# Mutating an antibody Fv against FAD assembly factor SdhE

The target is SdhE from the Terrabacteria group, possibly a single domain of it: MNPQLLRHLWSLVERSQSSHLLALDDHGLVCWLLEQFVGQQPINQSEADQLHHYIRDKIPLIRDLAQEH

The starting antibody Fv has these heavy and light variable domains: VH: QVQLVQSGGGLVKPGGSLRLSCAASGFTFSSYEMSWIRQAPGKGLEWVSDISHDGSKTEYADFVKGRLTISRDNVKNSMYLHMNSLRVEDTAVYYCARRNSGFDVWGQGTLVTVSA VL: EIVMTQSPGTLSLSPGETATLSCRASQMVVRIYLAWYQQRRGQAPRLLIYGASNRATDTPDRFRGSGSGTDFILTISRLEPEDFAVYYCQYHLESYSTFGQGTKLEIK

Co-folded model of the target and the binder:
């Protein structure tokens, strides 16, 4: 995956309200983050597929980081 | 001209087998994910299967249950649906489609009839 | 499992009118994977709208897609005779795809 996409994703997670991220279920968290990402940076469907897969795999880490916020 | 041309349908008895073919022309076939979609007579569209551009990843609808196998030959610019243990409810027109932003290229459809 | 539900099942209108076709997802979906297809009688489907709101090649500008979250709309302004067909919405991920059951747009 493009390192720039990863940097933008983690910046988005850091900028997002912790209480909102923690309120979402797995499906909702993946969808919400991807919608926010696409709204800030245009990507093609192949890049969206890669991000979708990555976010799904990193849900526990995203929630851990949101709790430390 | 970007085109998908299908062949290999027909009439088969329950429990029988068929292979559907989809030949691509006018684009770089090995760069695109491909899919099979079916439509029973008078019914809506139903996704069947996907195959990645290099053939390394395949996905199937739950109703397939190991009876249908998708494959591709990037040298021959062709995709196949290998159908086994066919049932009457598998009777449909089968379409191949190229995935880009949505399914932007469709084959003409091939009728498969499963009847005793 | 995401279910796409289209409404109405059948819509009867006259040429020149405006059609509004609805597609509702059972869970939140990402717009980039939402598409609309047209199928005329006896033909293969054709892509009309991708990414919820982007017109595909050769899609007339009277076709407009909108919506987000769970609710999506296809609007067809100034209906032409060739627009009377069946319309499908679709949600398609790399590992999973589902179509709505279709809306038949028929001439009144």
């Amino acid at each position: 995956m493009n390192p720039q996409l990863l940097r933008h994703l983690w910046s988005l997670v850091e900028r997002s309200q912790s209480s909102h991220l923690l309120a979402l279920d797995d499906h909702g968290l993946v969808c919400w983050l991807l919608e926010q990402f696409v709204g800030q940076q245009p990507i093609n469907q192949s890049e969206a597929d890669q991000l979708h897969h990555y976010i799904r795999d990193k849900i526990p880490l995203i929630r851990d980081l949101a709790q430390e916020h | 001209q970007v085109q998908l041309v299908q062949s290999g349908g027909g009439l088969v008895k329950p429990g029988g087998s068929l292979r559907l073919s989809c030949a691509a022309s006018g684009f770089t076939f090995s760069s695109y994910e491909m899919s099979w979609i079916r439509q029973a007579p008078g019914k809506g569209l139903e996704w069947v299967s996907d195959i990645s551009h290099d053939g390394s990843k395949t996905e199937y609808a739950d109703f397939v249950k190991g009876r249908l196998t998708i494959s591709r030959d990037n040298v021959k610019n062709s995709m196949y649906l290998h159908m086994n243990s066919l049932r009457v409810e598998d009777t449909a027109v089968y379409y191949c489609a190229r995935r880009n932003s949505g399914f932007d290229v469709w084959g003409q459809g091939t009728l498969v009839t499963v009847s005793a | 499992e995401i279910v796409m539900t289209q409404s109405p099942g059948t819509l009867s209108l006259s040429p020149g009118e405006t059609a509004t076709l609805s597609c509702r997802a059972s869970q939140m979906v990402v717009r980039i994977y939402l598409a609309w297809y047209q199928q005329r009688r006896g033909q293969a489907p054709r892509l009309l709208i991708y990414g919820a709101s982007n017109r595909a090649t050769d899609t007339p500008d009277r076709f407009r897609g909108s919506g987000s979250g769970t609710d999506f709309i296809l609007t067809i302004s100034r209906l032409e005779p060739e627009d009377f067909a069946v319309y499908y919405c679709q949600y398609h991920l790399e590992s999973y795809s589902t179509f709505g059951q279709g809306t038949k747009l028929e001439i009144k």

The site is largely helical. Target H27, C31, L34, E35 and V38 lie along one stretch, a loop carries I43, and a second stretch presents Q45, A48, D49, H52 and H53. Antibody residues are marked heavy or light, and unmarked residues belong to the target. Numbering is sequential along each chain.

All structures and outcomes here are computed, not measured. Each mutant is made from the best design so far, called the working design, and compared with it.

## Light I32M

Light I32, in CDR-L1, rests against I43, Q45 and A48 and makes a backbone hydrogen bond to Q45. Mutation to methionine brings a loss of predicted affinity. Methionine reaches V38 and keeps A48 but gives up I43 and Q45, suggesting that a flexible, unbranched chain fills this space less well.

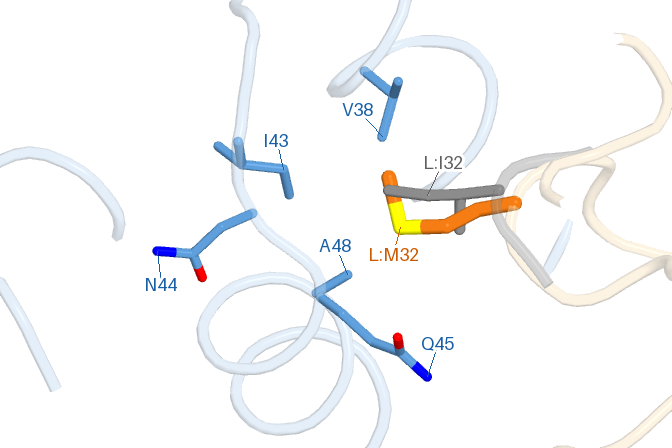
Light I32M near V38, I43, Q45 and A48, with the old side chain gray, the new one orange and target residues blue. The close-ups each come from a single predicted structure, whose polar contacts are dashed; the text counts only contacts that most of the models share.

## Heavy R99L, light Y33S and light E94R

All three original residues meet D49. Heavy R99 (CDR-H3) forms a salt bridge with it and hydrogen-bonds to Q45, light Y33 (CDR-L1) hydrogen-bonds to it and to A48, and light E94 (CDR-L3) places a like charge beside it. With these mutations, the antibody is expected to bind far worse.

The leucine lies against Q45, the serine has no stable partner, and the new arginine only grazes D49. Losing the bonds to D49 probably outweighs any relief of charge repulsion.

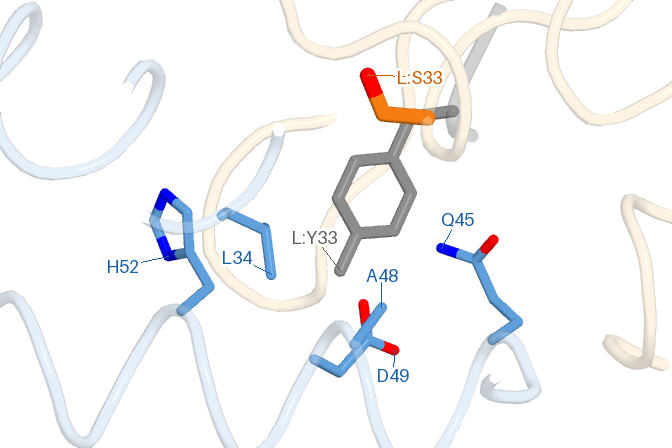
Light Y33S with target L34, Q45, A48, D49 and H52.

## Heavy G102S and light L93K

Heavy G102 (CDR-H3) just brushes Q45, as light L93 (CDR-L3) does H52. With serine and lysine in place, the target is predicted to be engaged far worse than by the working design. No reliable pose emerges, so contacts cannot explain the loss.

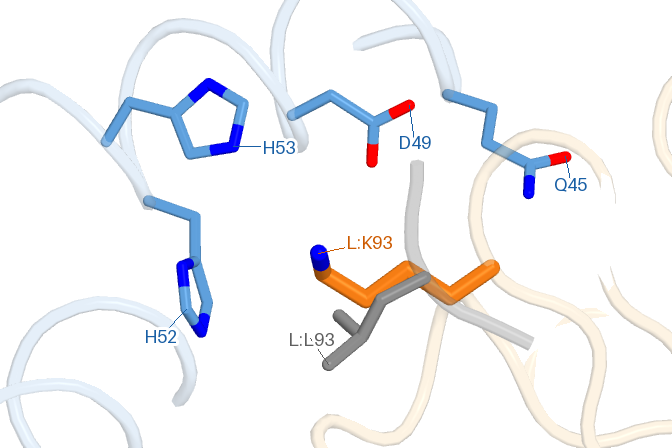
Light L93K with target Q45, D49, H52 and H53.

## Light I32A and Y33K

These CDR-L1 neighbors together cover I43, Q45, A48 and D49. The double mutant shows a large drop in computed affinity. Its placement on the target is uncertain, but trimming isoleucine and exchanging a ring for a charged chain may remove too much nonpolar packing.

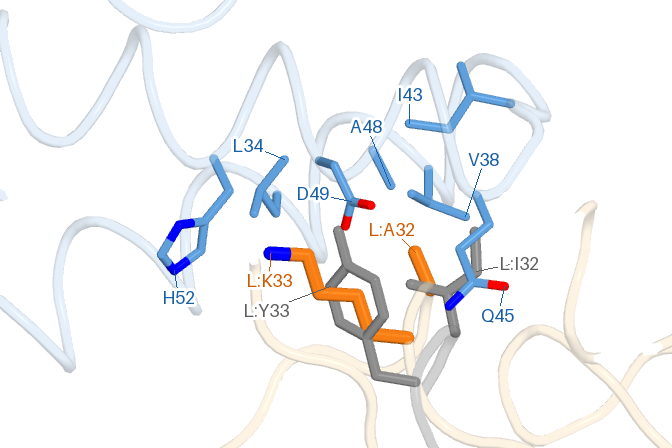
Light I32A and Y33K with target I43, Q45, A48 and D49.

## Light I32L

Leucine has the same size as light I32, which fits against I43, Q45 and A48, but branches one carbon farther out. The mutant is predicted to bind worse. Leucine only skims those residues and the backbone bond to Q45 disappears, so shape seems to matter beyond hydrophobicity.

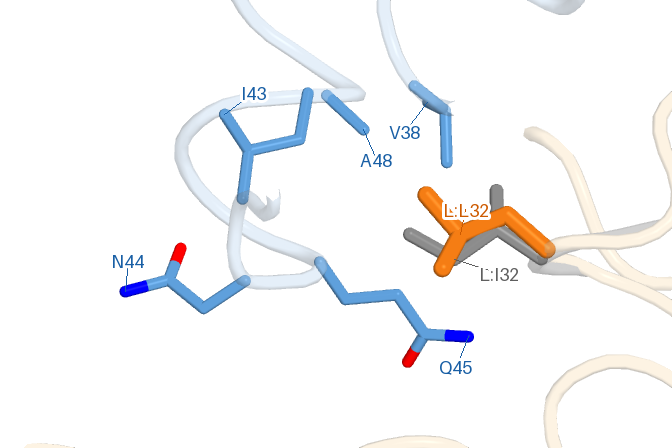
Light I32L with target V38, I43, Q45 and A48.

## Light Q27Y and M28L

In CDR-L1, light Q27 leans on H27, while light M28 touches C31 and makes a backbone hydrogen bond to H27. With both mutations, modelled engagement is weaker than the working design's. The old contacts persist and tyrosine adds a hydrogen bond to D25, leaving the loss unexplained.

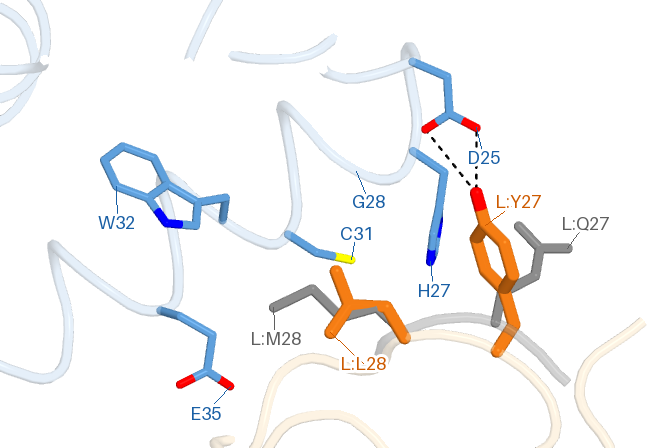
Light Q27Y and M28L with target D25, H27 and C31.

## Heavy G102S and light R31K

Heavy G102 sits at the edge of Q45, and light R31 (CDR-L1) holds E35 through a salt bridge and a backbone hydrogen bond. Predicted affinity falls sharply in this mutant.

Lysine keeps only the backbone bond despite its positive charge, and serine finds no lasting contact. Both mutants containing heavy G102S fare badly, hinting that the loop needs glycine's small size or flexibility, though neither isolates that mutation.

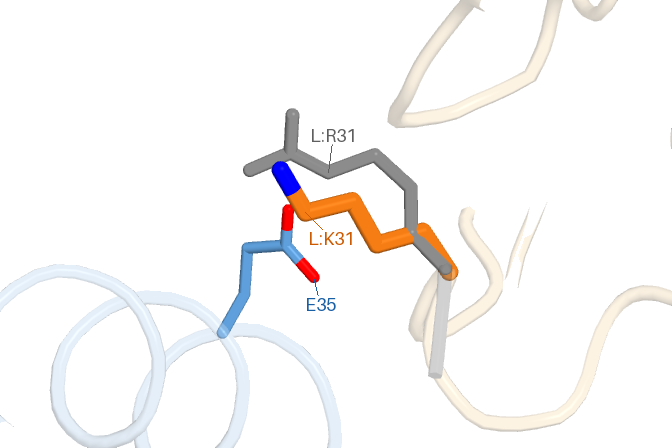
Light R31K with target E35.

## Heavy R99S

This mutation removes the arginine that bonds to Q45 and pairs with D49. The antibody is expected to bind worse as a result. Serine makes no stable contact, presumably because it is too short, and it offers no charge to complement D49.

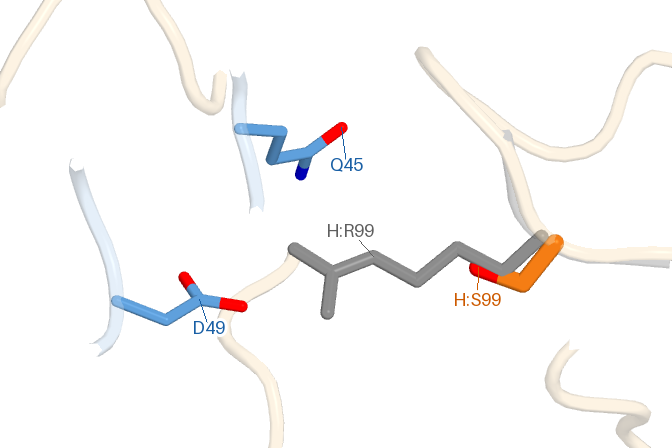
Heavy R99S with target Q45 and D49.

## Light Q27L

Light Q27, which lies against H27, now changes alone. With leucine in place, the target is predicted to be engaged better than by the working design. H27 remains the partner, and a compact nonpolar side chain may suit its ring better than an amide does. Light Q27L is carried forward as the first change to the starting sequence.

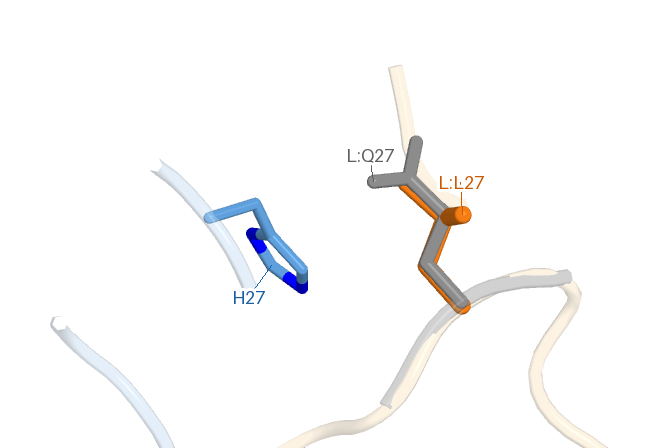
Light Q27L with target H27.

## Light V30K and R31S

Light V30 nestles among C31, L34 and E35, and light R31 bonds to E35. The mutant suffers a large loss of predicted affinity. There is no trustworthy pose, but crowding a charge into valine's place while removing the partner of E35 is a plausible cause.

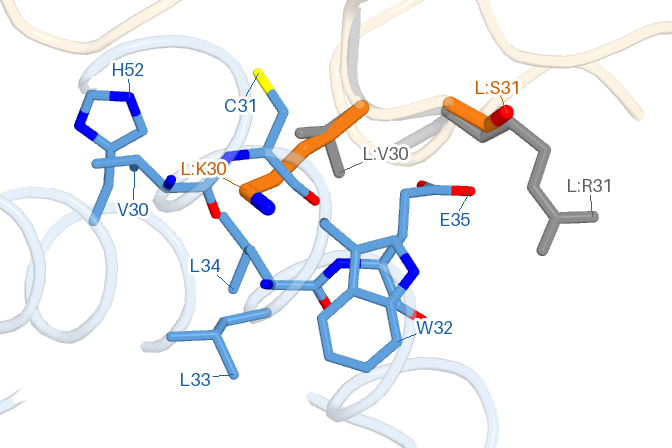
Light V30K and R31S, laid onto the earlier design's pose, with target C31, L34 and E35.

## Light Y33H, L93G and E94N

In the working design, light Y33 bonds to A48 and D49, light L93 rests on H52, and light E94 grazes D49 and H53. With all three replaced, the antibody is predicted to bind worse.

Asparagine picks up H52, but histidine and glycine make only glancing contacts, and light I32 loses its packing with I43 and Q45. The smaller side chains may loosen the whole patch.

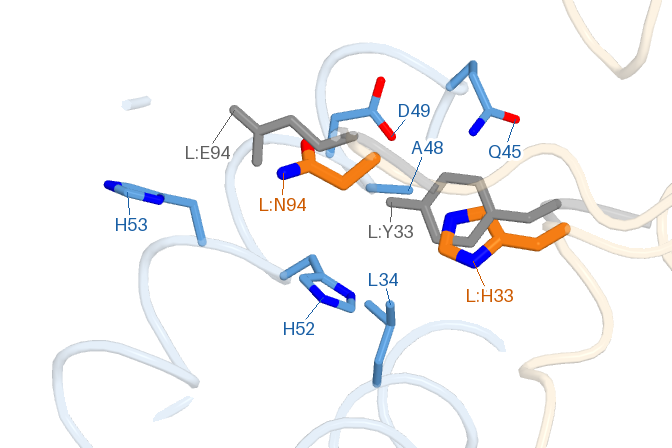
Light Y33H and E94N with target A48, D49, H52 and H53.

## Heavy N100D and light Y33M

Heavy N100 (CDR-H3) scarcely reaches Q45, whereas light Y33 hydrogen-bonds to A48 and D49. With aspartate and methionine in place, modelled engagement is stronger than the working design's, and both are kept.

The aspartate remains peripheral, while methionine lies across Q45, A48 and D49. Nearby, light I32 gains V38, light H92 hydrogen-bonds to D49, and light E94 to H52. Methionine may preserve packing while letting CDR-L3 settle closer, although the credit cannot be divided between the mutations.

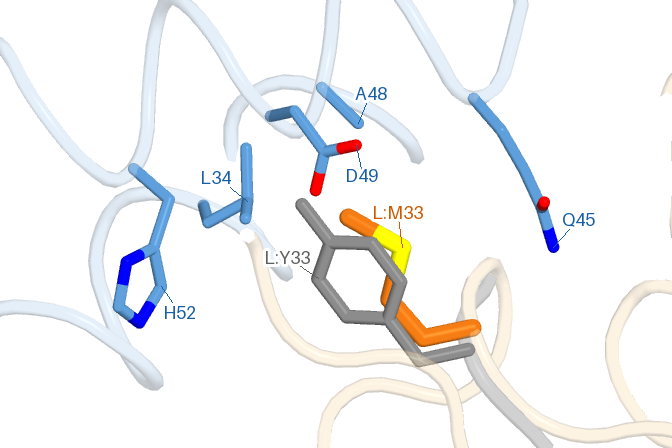
Light Y33M with target Q45, A48, D49 and H52.

## Heavy S101D, light M28W and light S95G

Heavy S101 (CDR-H3) makes a backbone hydrogen bond to Q45, light M28 meets H27 and C31, and light S95 (CDR-L3) has no regular partner. The mutant gains predicted affinity, and all three mutations join the working design.

Tryptophan keeps the backbone bond to H27 and spreads over G28, C31, W32 and E35. Aspartate presses against Q45 and bonds to its backbone, while glycine brushes D49. The broader coverage probably offsets two lost interactions, the packing of light L27 with H27 and the salt bridge of light R31 with E35.

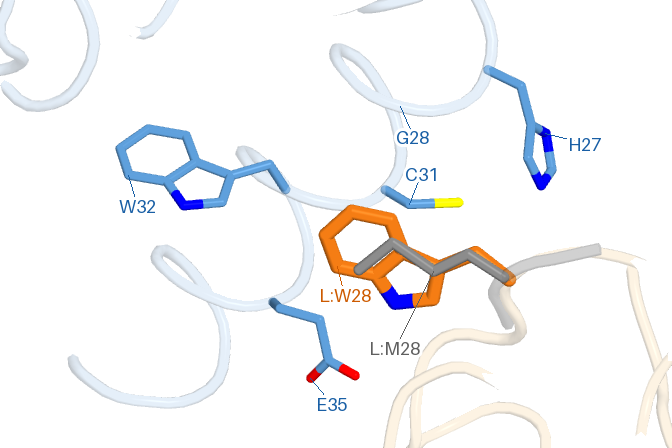
Light M28W with target H27, G28, C31, W32 and E35.

## Heavy D101G, light W28M and light E94L

Heavy D101 holds Q45, light W28 covers the patch around C31, and light E94 now hydrogen-bonds to D49, H52 and H53. With these three replaced, the antibody is expected to bind far worse.

Methionine retains only H27 and C31, and glycine and leucine make marginal contacts. Heavy G102 and light H92 also lose hydrogen bonds. Thinning three parts of the interface at once likely explains the size of the drop.

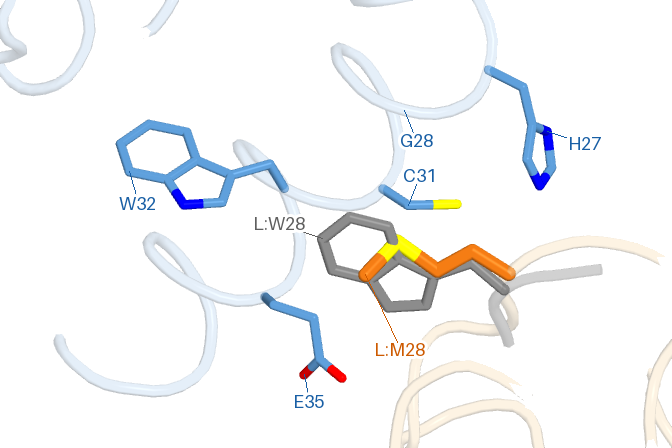
Light W28M with target H27, G28, C31, W32 and E35.

## Light L93P

Light L93 sits against H52. With proline there, the target is predicted to be engaged far worse than by the working design. Proline makes no stable contact, and heavy R99, D101 and G102 all lose hydrogen bonds to Q45. Its constrained backbone may reshape CDR-L3 and so disturb how the heavy chain meets the target.

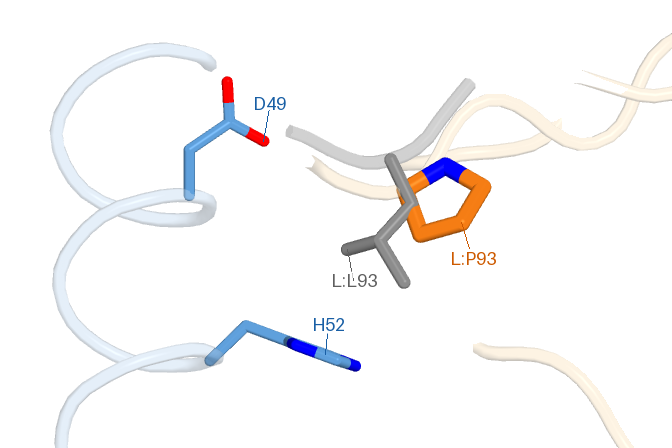
Light L93P with target D49 and H52.

## Light L27E and E94Q

Light L27 now only brushes H27, while light E94 bonds to D49, H52 and H53. The mutant has lower computed affinity. The new glutamate lies against H27, and glutamine keeps backbone bonds to D49 and H53 but drops the bond to H52. Light H92 also loses its bond to D49. A carboxylate may suit the H52 and H53 pair better, though either mutation could be responsible.

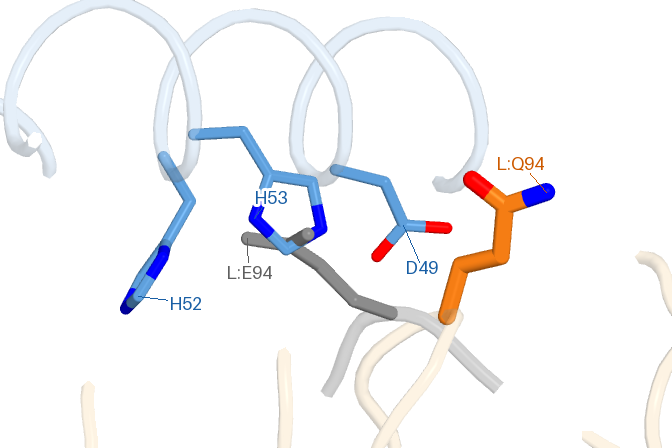
Light E94Q with target D49, H52 and H53.

## Heavy N100D and S101D with light Q27L, M28W, Y33M and S95G

The best design carries these six mutations and is predicted to bind far better than the start, with a confidently modelled interface.

Its sequence is: VH: QVQLVQSGGGLVKPGGSLRLSCAASGFTFSSYEMSWIRQAPGKGLEWVSDISHDGSKTEYADFVKGRLTISRDNVKNSMYLHMNSLRVEDTAVYYCARRDDGFDVWGQGTLVTVSA VL: EIVMTQSPGTLSLSPGETATLSCRASLWVVRIMLAWYQQRRGQAPRLLIYGASNRATDTPDRFRGSGSGTDFILTISRLEPEDFAVYYCQYHLEGYSTFGQGTKLEIK

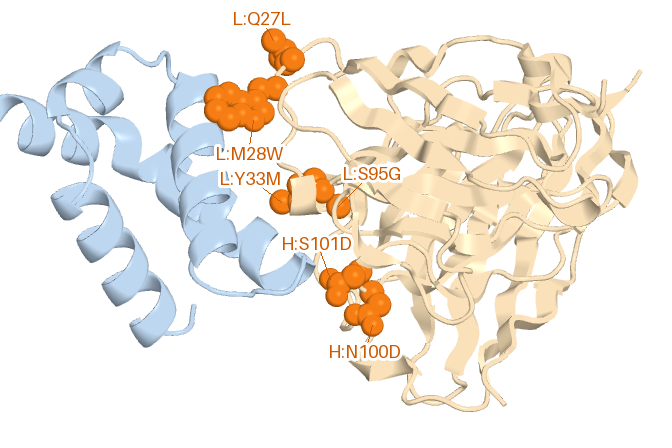
The final complex, with the target pale blue, the antibody pale orange and side chains that differ from the start as orange spheres.

Against SdhE, the predictions favor a largely nonpolar CDR-L1 surface: a broad aromatic at light 28 and valine at light 30 around C31, isoleucine at light 32 between V38, I43 and A48, and methionine at light 33. Leucine at light 27 helps when introduced alone, although its contact later fades. Light R31 stays against E35, but its salt bridge appears dispensable.

Along the second helical stretch they favor mostly polar partners: heavy R99, D101 and G102 around Q45, heavy R99 and light H92 at D49, and light E94 at H52 and H53, with light L93 resting on H52.

They disfavor methionine or leucine at light 32, serine at heavy 99 and proline at light 93. Serine at heavy 102, lysine at light 30 or 93, and small or charged residues at light 33 also look worth avoiding, though that evidence comes only from combined mutations.